# Mutating a nanobody against a Bacillales helix-turn-helix protein

A phenylalanine sits in a loop of the target, a helix-turn-helix family protein from Bacillales, with several nanobody side chains gathered around it. The site also offers two adjacent aspartates and a leucine on a helix.

Target sequence: MSNKRENLIILRGEKSRREIAAILEITPQMLGAIERGSRTPSLNLAKKIADLYNKPIDDIFFNLKGNEMCLL

Starting nanobody: QVQLVETGGGLVQTGGSLRLSCKASGRDIEILAWGWFRQAPGKERDFVAKINAASGATTYADSVKGRFTISRDNASNMVYLLMNNLKPEDTAVYYCAALVAVSDDYGDDGVHFYWGQGTQVTVSS

Co-folded model of the target and the binder:
Amino acid sequence: MSNKRENLIILRGEKSRREIAAILEITPQMLGAIERGSRTPSLNLAKKIADLYNKPIDDIFFNLKGNEMCLL
Amino acid sequence: QVQLVETGGGLVQTGGSLRLSCKASGRDIEILAWGWFRQAPGKERDFVAKINAASGATTYADSVKGRFTISRDNASNMVYLLMNNLKPEDTAVYYCAALVAVSDDYGDDGVHFYWGQGTQVTVSS
């Protein structure tokens, strides 16, 4: 099942992963993994992402659909 | 491990009220936000309400605005859902959820989303 963080992809919009990752001081591969949900950001990185997009952290990382959790 | 435990569910008449509670426990945790979700039989789990733990800012699903109130108590690691003017369509299992920063001894913390076990709310006509 997908843990895709679509809010992040929408917020990045037409900017490349390379551009956003450079601002966040991470690799484009790390940003991609976070966007796909395969990696969980540290608190410090989550705060940097929230500040970059000028959104509260829960508007980005709180899953409003409730159906994206896939366990065993 | 982070555990969320809901209480306060039950059977209530149409037009009645209930107050749900949820307590978070775990070592070295920081609650960033709380939420309530609900799932009726055969339906997907739907968003009900969320609250930012630091600011207290709230968001509600349209179906519950004006009837439900989410609040939190940071000192006790608790979140609440006050449900007024209940309707039969509010019948569901209600789940507490939390966005939590968890620290470990190996240098990385993580921001994770946790679910409670759920509590049944049944609204009779």

All structures and binding changes here are computed from modelled interfaces, not measured. Residues belong to the nanobody unless marked as the target's. Each mutant is made from, and compared with, the current lead, initially the starting nanobody.

(1) Leu99→Gly removes a CDR3 side chain that rests against target Asp58 and Phe61. Predicted affinity falls sharply, and no reliable binding arrangement emerges. Glycine probably leaves a cavity and loosens the loop.

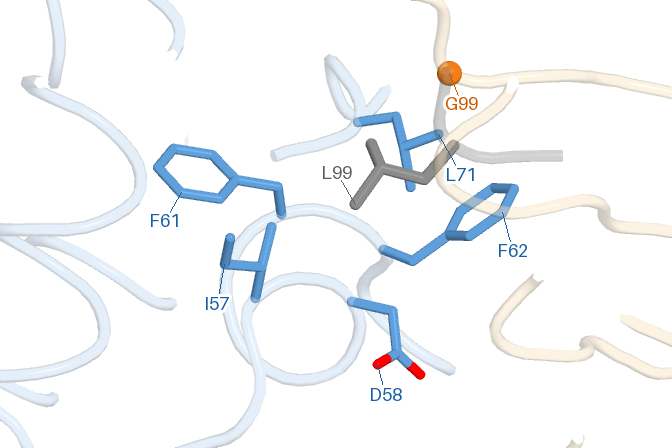
Leu99→Gly is shown near target Asp58, Phe61 and Phe62, with the old side chain gray, the new residue orange and the target blue. Each close-up shows one of several predicted models, with close polar atoms joined by dashes; a bond that most other predictions lack is treated as absent in the text.

(2) Lys50→Val is combined with Leu99→Gly. In CDR2, Lys50 forms salt bridges with target Asp58 and Asp59 and touches target Phe62 and Leu64. The pair is predicted to be very damaging, with no dependable pose. Valine cannot pair with the acids, but Leu99→Gly alone could account for the result.

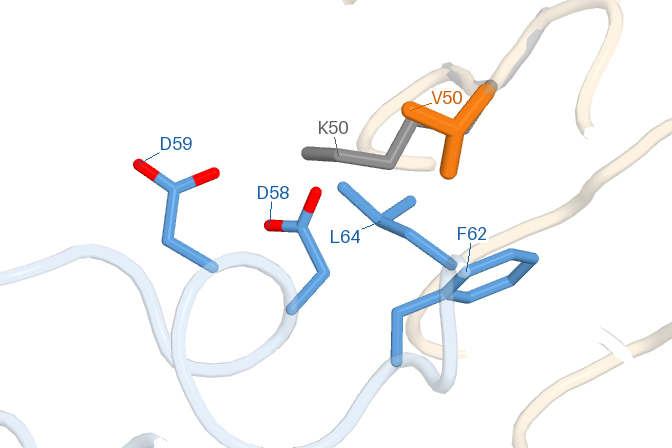
Lys50→Val is overlaid on the lead's pose beside target Asp58 and Asp59.

(3) Trp34→Met changes a CDR1 residue that only grazes target Phe62. Predicted binding is improved, and this mutant becomes the current lead. Methionine is just as marginal a contact, while framework Phe37 now reaches target Asn63. The benefit may be indirect, through repacking within the nanobody.

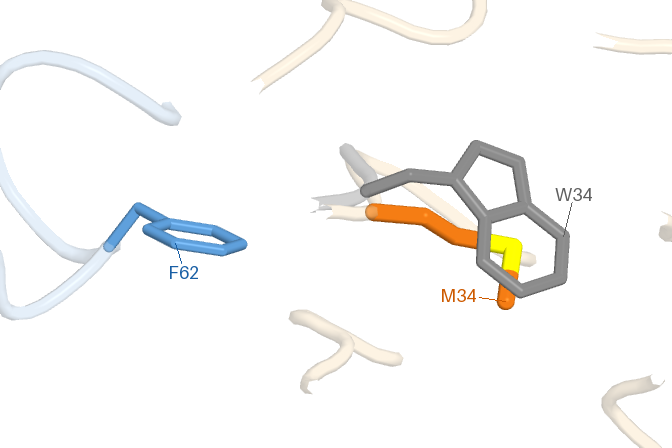
Trp34→Met is shown with target Phe62.

(4) Glu30→Pro and Gly35→Arg alter CDR1 residues that brush target Leu43 and Phe62, respectively. The mutant is predicted to bind far more weakly and cannot be placed with confidence. Proline may distort the loop, or arginine may crowd a space that suits glycine.

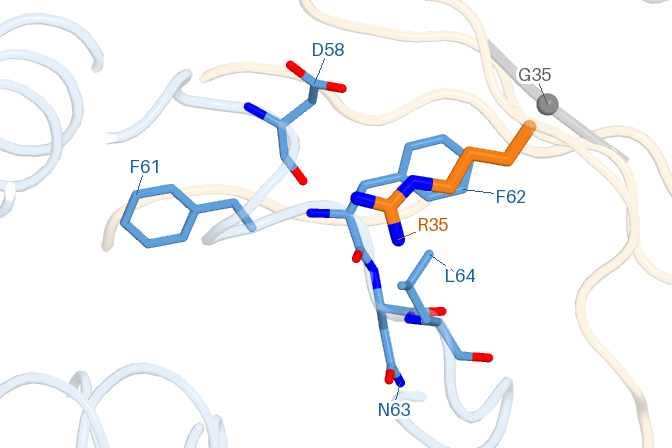
Gly35→Arg is overlaid on the lead's pose near target Phe61 and Phe62.

(5) Gly35→Phe and Ala101→Ile enlarge two small residues, the first on the fringe of target Phe62 and the second, in CDR3, against target Leu43. The combination is computed to be strongly unfavorable, and its pose is uncertain. Either side chain could be too bulky.

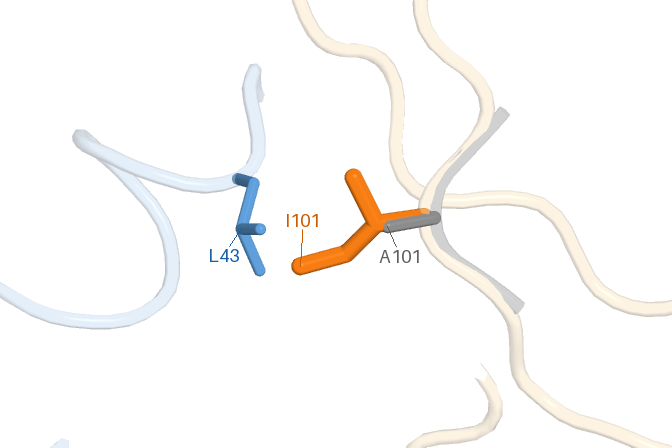
Ala101→Ile is overlaid on the lead's pose beside target Leu43.

(6) Glu30→Gln neutralizes a residue at the edge of target Leu43, while Phe113→Pro replaces a CDR3 ring lying against target Phe62. Predicted binding is reduced. Gln30 stays peripheral and Pro113 makes no lasting contact, although Leu99 gains one with target Phe62. Losing the ring's packing is a plausible cause, but it is not tested alone.

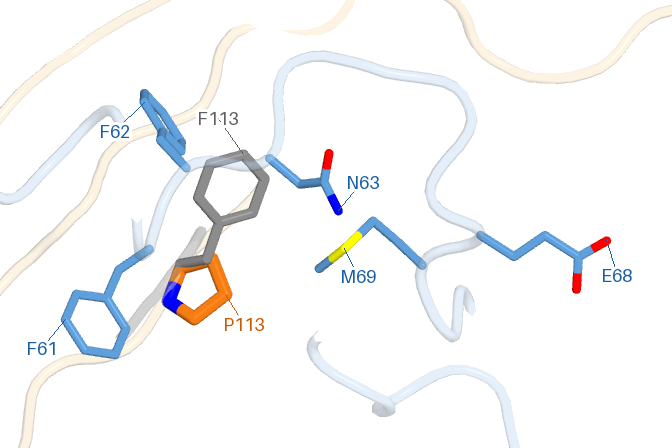
Phe113→Pro is shown near target Phe61, Phe62 and Asn63.

(7) Leu32→Phe puts an aromatic ring where CDR1 meets target Leu43. Predicted affinity drops steeply, and no convincing complex is found. Both side chains are hydrophobic, so size or shape is the likely problem.

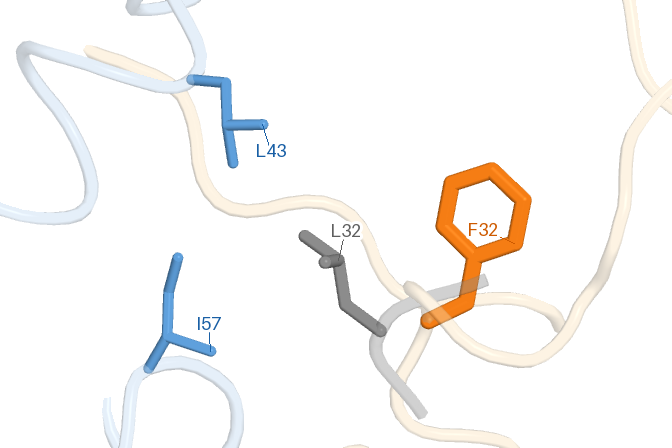
Leu32→Phe is overlaid on the lead's pose near target Leu43 and Ile57.

(8) Gly110→Ile and His112→Lys both lie in CDR3, where Gly110 skims target Thr40, Pro41 and Ser42, and His112 leans on target Thr40. The mutant is predicted to bind more weakly. Ile110 presses against target Thr40 and Ser42, and Asp109 gains a backbone hydrogen bond with target Leu43, but Lys112 hardly reaches target Thr40. The gains may not repay the loss of histidine's packing or glycine's flexibility.

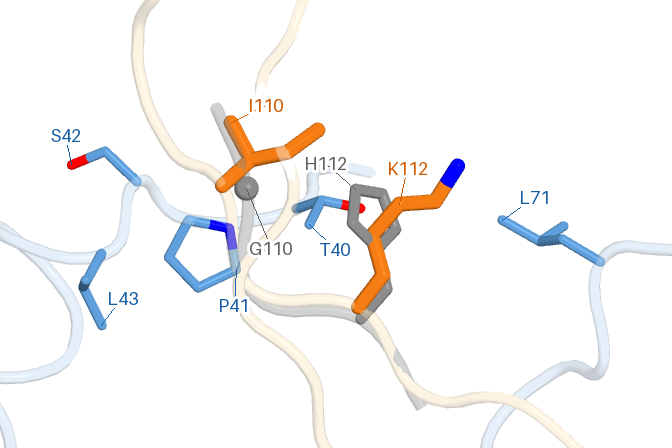
Gly110→Ile and His112→Lys are shown along target Thr40 to Leu43.

(9) Ala98→His enlarges a residue at the base of CDR3 that scarcely meets target Phe62. The mutation is computed to be unfavorable. Histidine adds no real contact, and Phe37 loses target Asn63, suggesting that the extra bulk disturbs its neighbors.

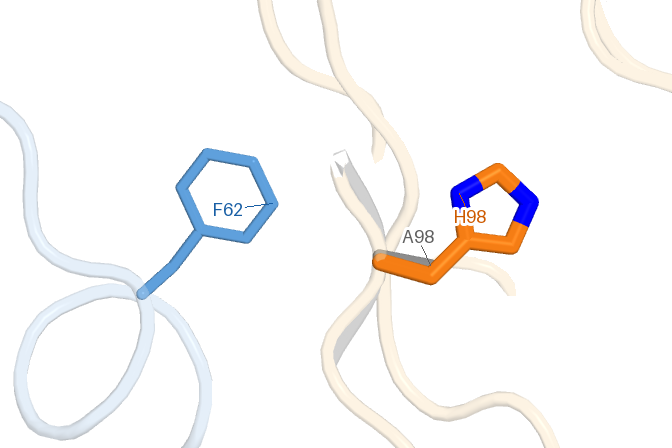
Ala98→His is shown with target Phe62.

(10) Leu32→Asn makes the CDR1 partner of target Leu43 polar. Predicted binding is greatly reduced, with no trustworthy pose. Together with the phenylalanine result, this suggests that the position needs both leucine's shape and its nonpolar surface.

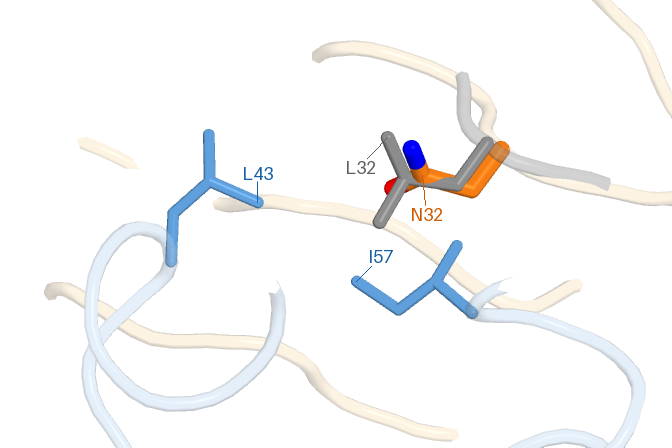
Leu32→Asn is shown near target Leu43 and Ile57.

(11) Asn52→Lys adds a positive charge where CDR2 touches and hydrogen-bonds to target Asp58. The change is predicted to be highly damaging. Lys52 trades that hydrogen bond for salt bridges with target Asp58 and Asp59, while Leu32 loses target Leu43 and Lys50 loses target Leu64. Fitting a second lysine here appears to cost hydrophobic packing elsewhere.

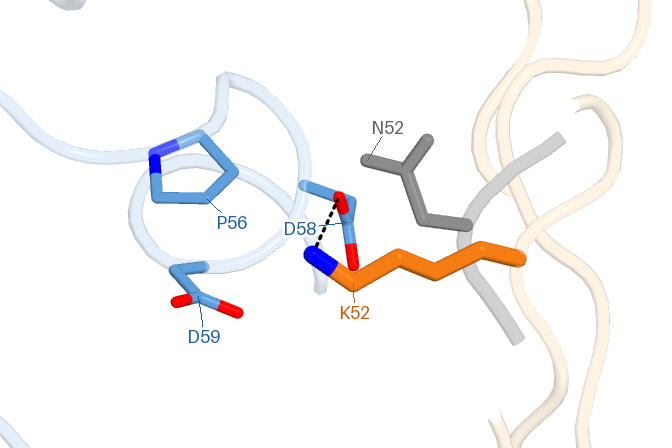
Asn52→Lys is shown with target Pro56, Asp58 and Asp59.

(12) Asp108→Glu lengthens a CDR3 residue with no stable target contact, and Phe113→Met replaces the ring against target Phe62. Predicted affinity rises, and both mutations join Met34 in the current lead. Glu108 remains unengaged, whereas Met113 keeps target Phe62 and adds packing and a backbone hydrogen bond with target Asn67. Phe47 and Lys50 give up target Leu64 and gain packing with target Phe62 and Asp58, respectively, while framework Arg45 picks up target Leu64. Flexible methionine may let the interface settle, though neither mutation is tested alone.

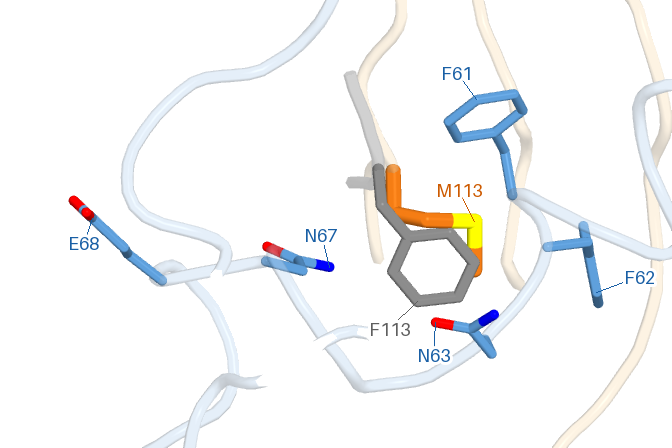
Phe113→Met is shown near target Phe62, Asn63 and Asn67.

(13) Asp109→Leu changes a CDR3 residue that lightly touches target Ser42 and Leu43, and His112→Asn changes the partner of target Thr40. Predicted binding is reduced. Leu109 packs against target Leu43 and forms a backbone hydrogen bond with it, but Asn112 only brushes target Arg5 and Thr40. The pose shifts and the contacts just gained by Arg45, Phe47 and Lys50 disappear, which may outweigh the local gain.

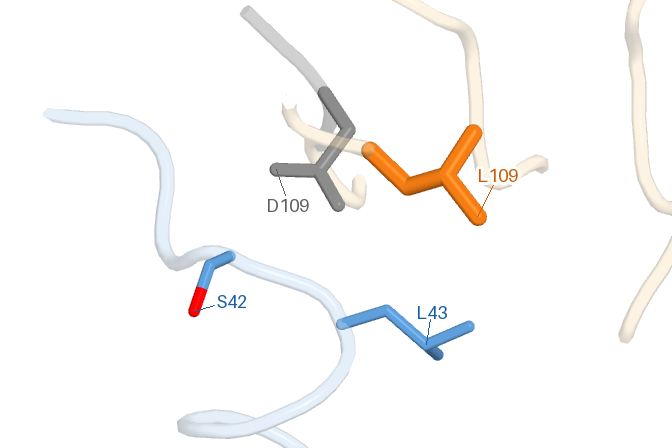
Asp109→Leu is shown with target Ser42 and Leu43.

(14) Asp109→Leu now comes alone, at the same loose contact with target Ser42 and Leu43. Predicted affinity falls. Leu109 makes the same new contacts, and Arg45, Phe47 and Lys50 lose the same ones even with His112 intact. Tightening this edge may compromise the fit elsewhere.

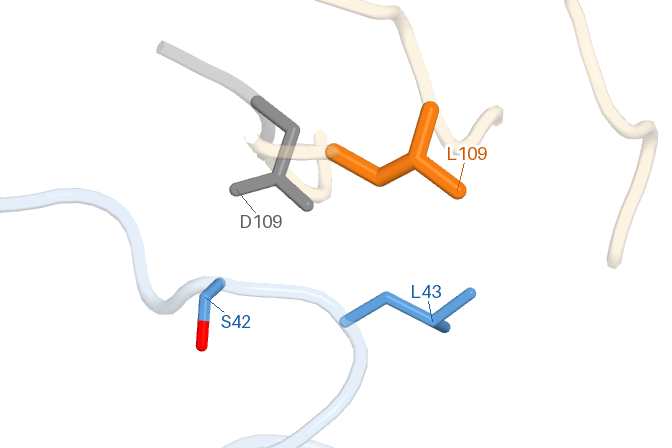
The single mutation Asp109→Leu is shown beside target Ser42 and Leu43.

(15) Asp109→Leu is paired with Met113→Phe, restoring the ring where methionine touches target Phe62 and Asn67. The pair is computed to be unfavorable. Leu109 behaves as before, while Phe113 meets target Phe62 and Asn63 but loses target Asn67. Since Asp109→Leu is unfavorable alone, the reversion's share is unclear.

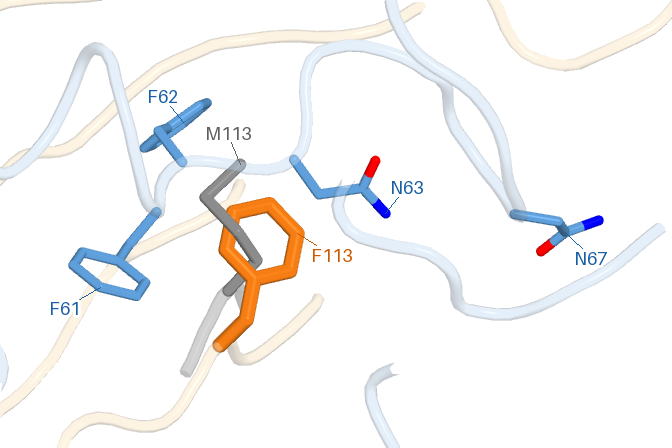
Met113→Phe is shown near target Phe62, Asn63 and Asn67.

(16) Tyr106→Ser trims a CDR3 residue that has no persistent contact with the target. The mutant is predicted to bind more weakly. Serine is equally detached, and Arg45, Phe47 and Lys50 again lose their newer contacts. Direct contacts at this position do not explain the result, though tyrosine may support the loop's shape.

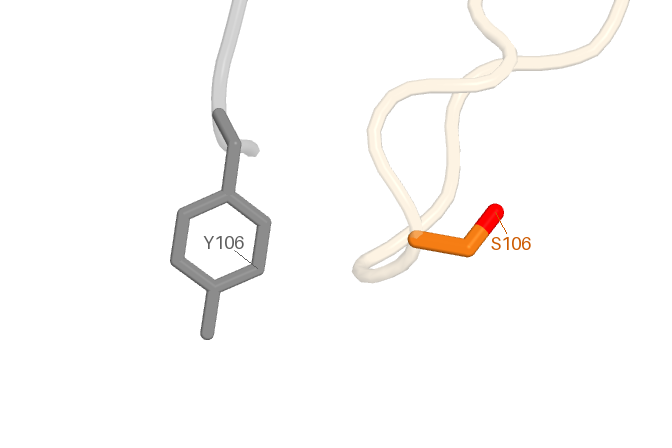
Tyr106→Ser is shown with the lead overlaid on the mutant's pose and no target residue close enough to draw.

(17) Leu99→Ile reshapes the side chain against target Asp58 and Phe61, and Met113→Trp enlarges the one against target Phe62 and Asn67. Predicted affinity falls markedly. Ile99 keeps its partners and adds target Phe62, while Trp113 exchanges target Asn67 for Asn63. Ala33 and Phe47 both lose target Phe62, hinting that one or both mutations crowd the pocket around it.

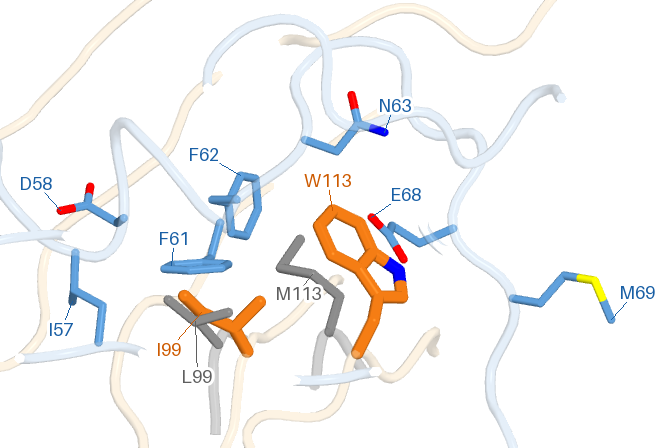
Leu99→Ile and Met113→Trp are shown near target Asp58, Phe61, Phe62 and Asn63.

(18) Ala101→Pro stiffens CDR3 where it meets target Leu43. This is predicted to be severely damaging. Proline keeps that contact, but the newer contacts of Arg45, Phe47 and Lys50 are lost. Milder mutants lose those too, so backbone strain or added bulk may explain the larger effect.

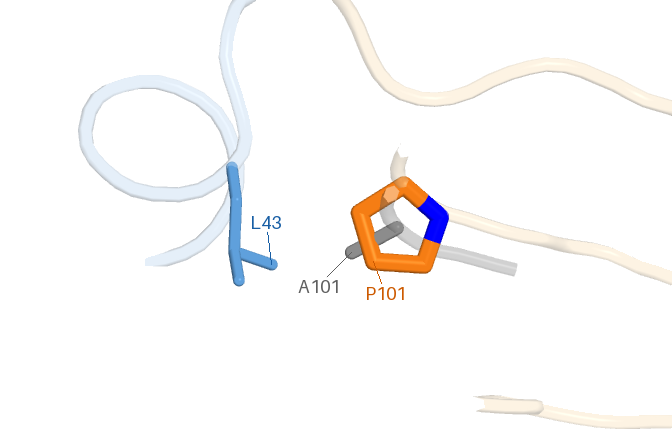
Ala101→Pro is shown with target Leu43.

(19) Leu32→Phe, facing target Leu43, is combined with Gly110→Leu, at the glycine skimming target Thr40 to Ser42. Predicted binding is much reduced. Phe32 touches target Leu43 and Ile57, and Leu110 touches target Ser42, but Arg45, Phe47 and Lys50 lose their newer contacts. Bulk at either position may unseat the nanobody, consistent with the earlier result for Leu32→Phe alone.

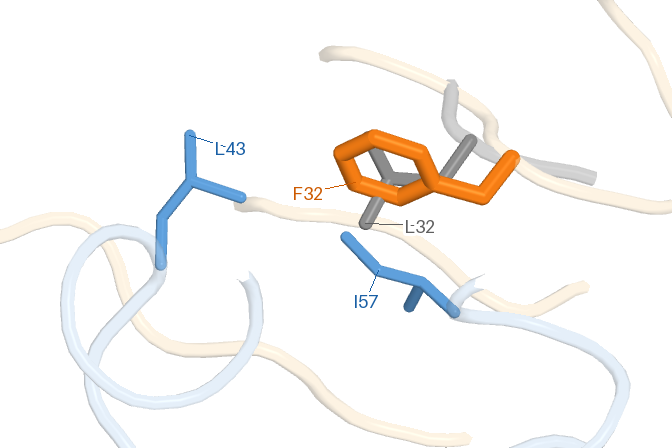
Leu32→Phe is shown beside target Leu43 and Ile57.

The best design overall is mutant 12, carrying Trp34→Met, Asp108→Glu and Phe113→Met. It is predicted to bind far more tightly than the starting nanobody, with moderate confidence in the modelled interface.

Final nanobody: QVQLVETGGGLVQTGGSLRLSCKASGRDIEILAMGWFRQAPGKERDFVAKINAASGATTYADSVKGRFTISRDNASNMVYLLMNNLKPEDTAVYYCAALVAVSDDYGEDGVHMYWGQGTQVTVSS

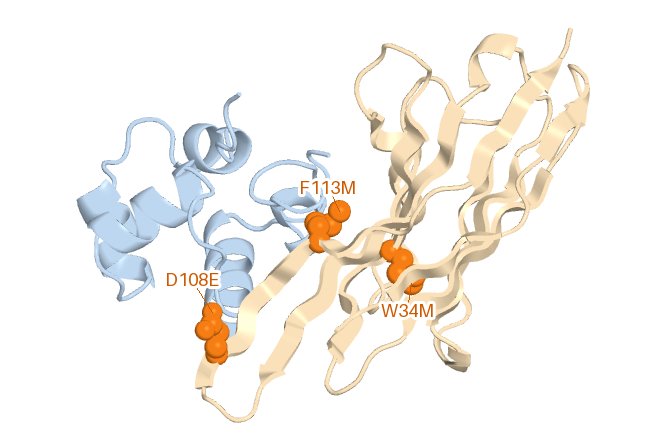
The final complex is shown with the target pale blue, the nanobody pale orange and the side chains of Met34, Glu108 and Met113 as orange spheres.

The predictions favor a close, largely hydrophobic pocket around target Phe62, built from Ala33, Phe37, Phe47, Lys50, Ala97 and Met113. Methionine at 113, favored together with Glu108, also reaches target Asn67, and methionine is preferred to tryptophan at 34. The target's Asp58 and Asp59 are served by one lysine at 50, with Asn52 hydrogen-bonding to target Asp58 and Leu99 spanning target Asp58 and Phe61. Target Leu43 suits the aliphatic side chains of Leu32, Ala101 and Val111, while the Val111 backbone and His112 hold the target loop at Thr40 and Pro41.

The predictions also favor keeping Ala98, Tyr106 and Asp109, although they make little or no contact. They argue against glycine at 99, phenylalanine or asparagine at 32, lysine at 52 and proline at 101. Bulk at 35 or 110 and proline or tryptophan at 113 look unfavorable too, though only in paired mutations. In these models, a new salt bridge or hydrophobic contact is no guarantee of improvement when existing packing is lost elsewhere.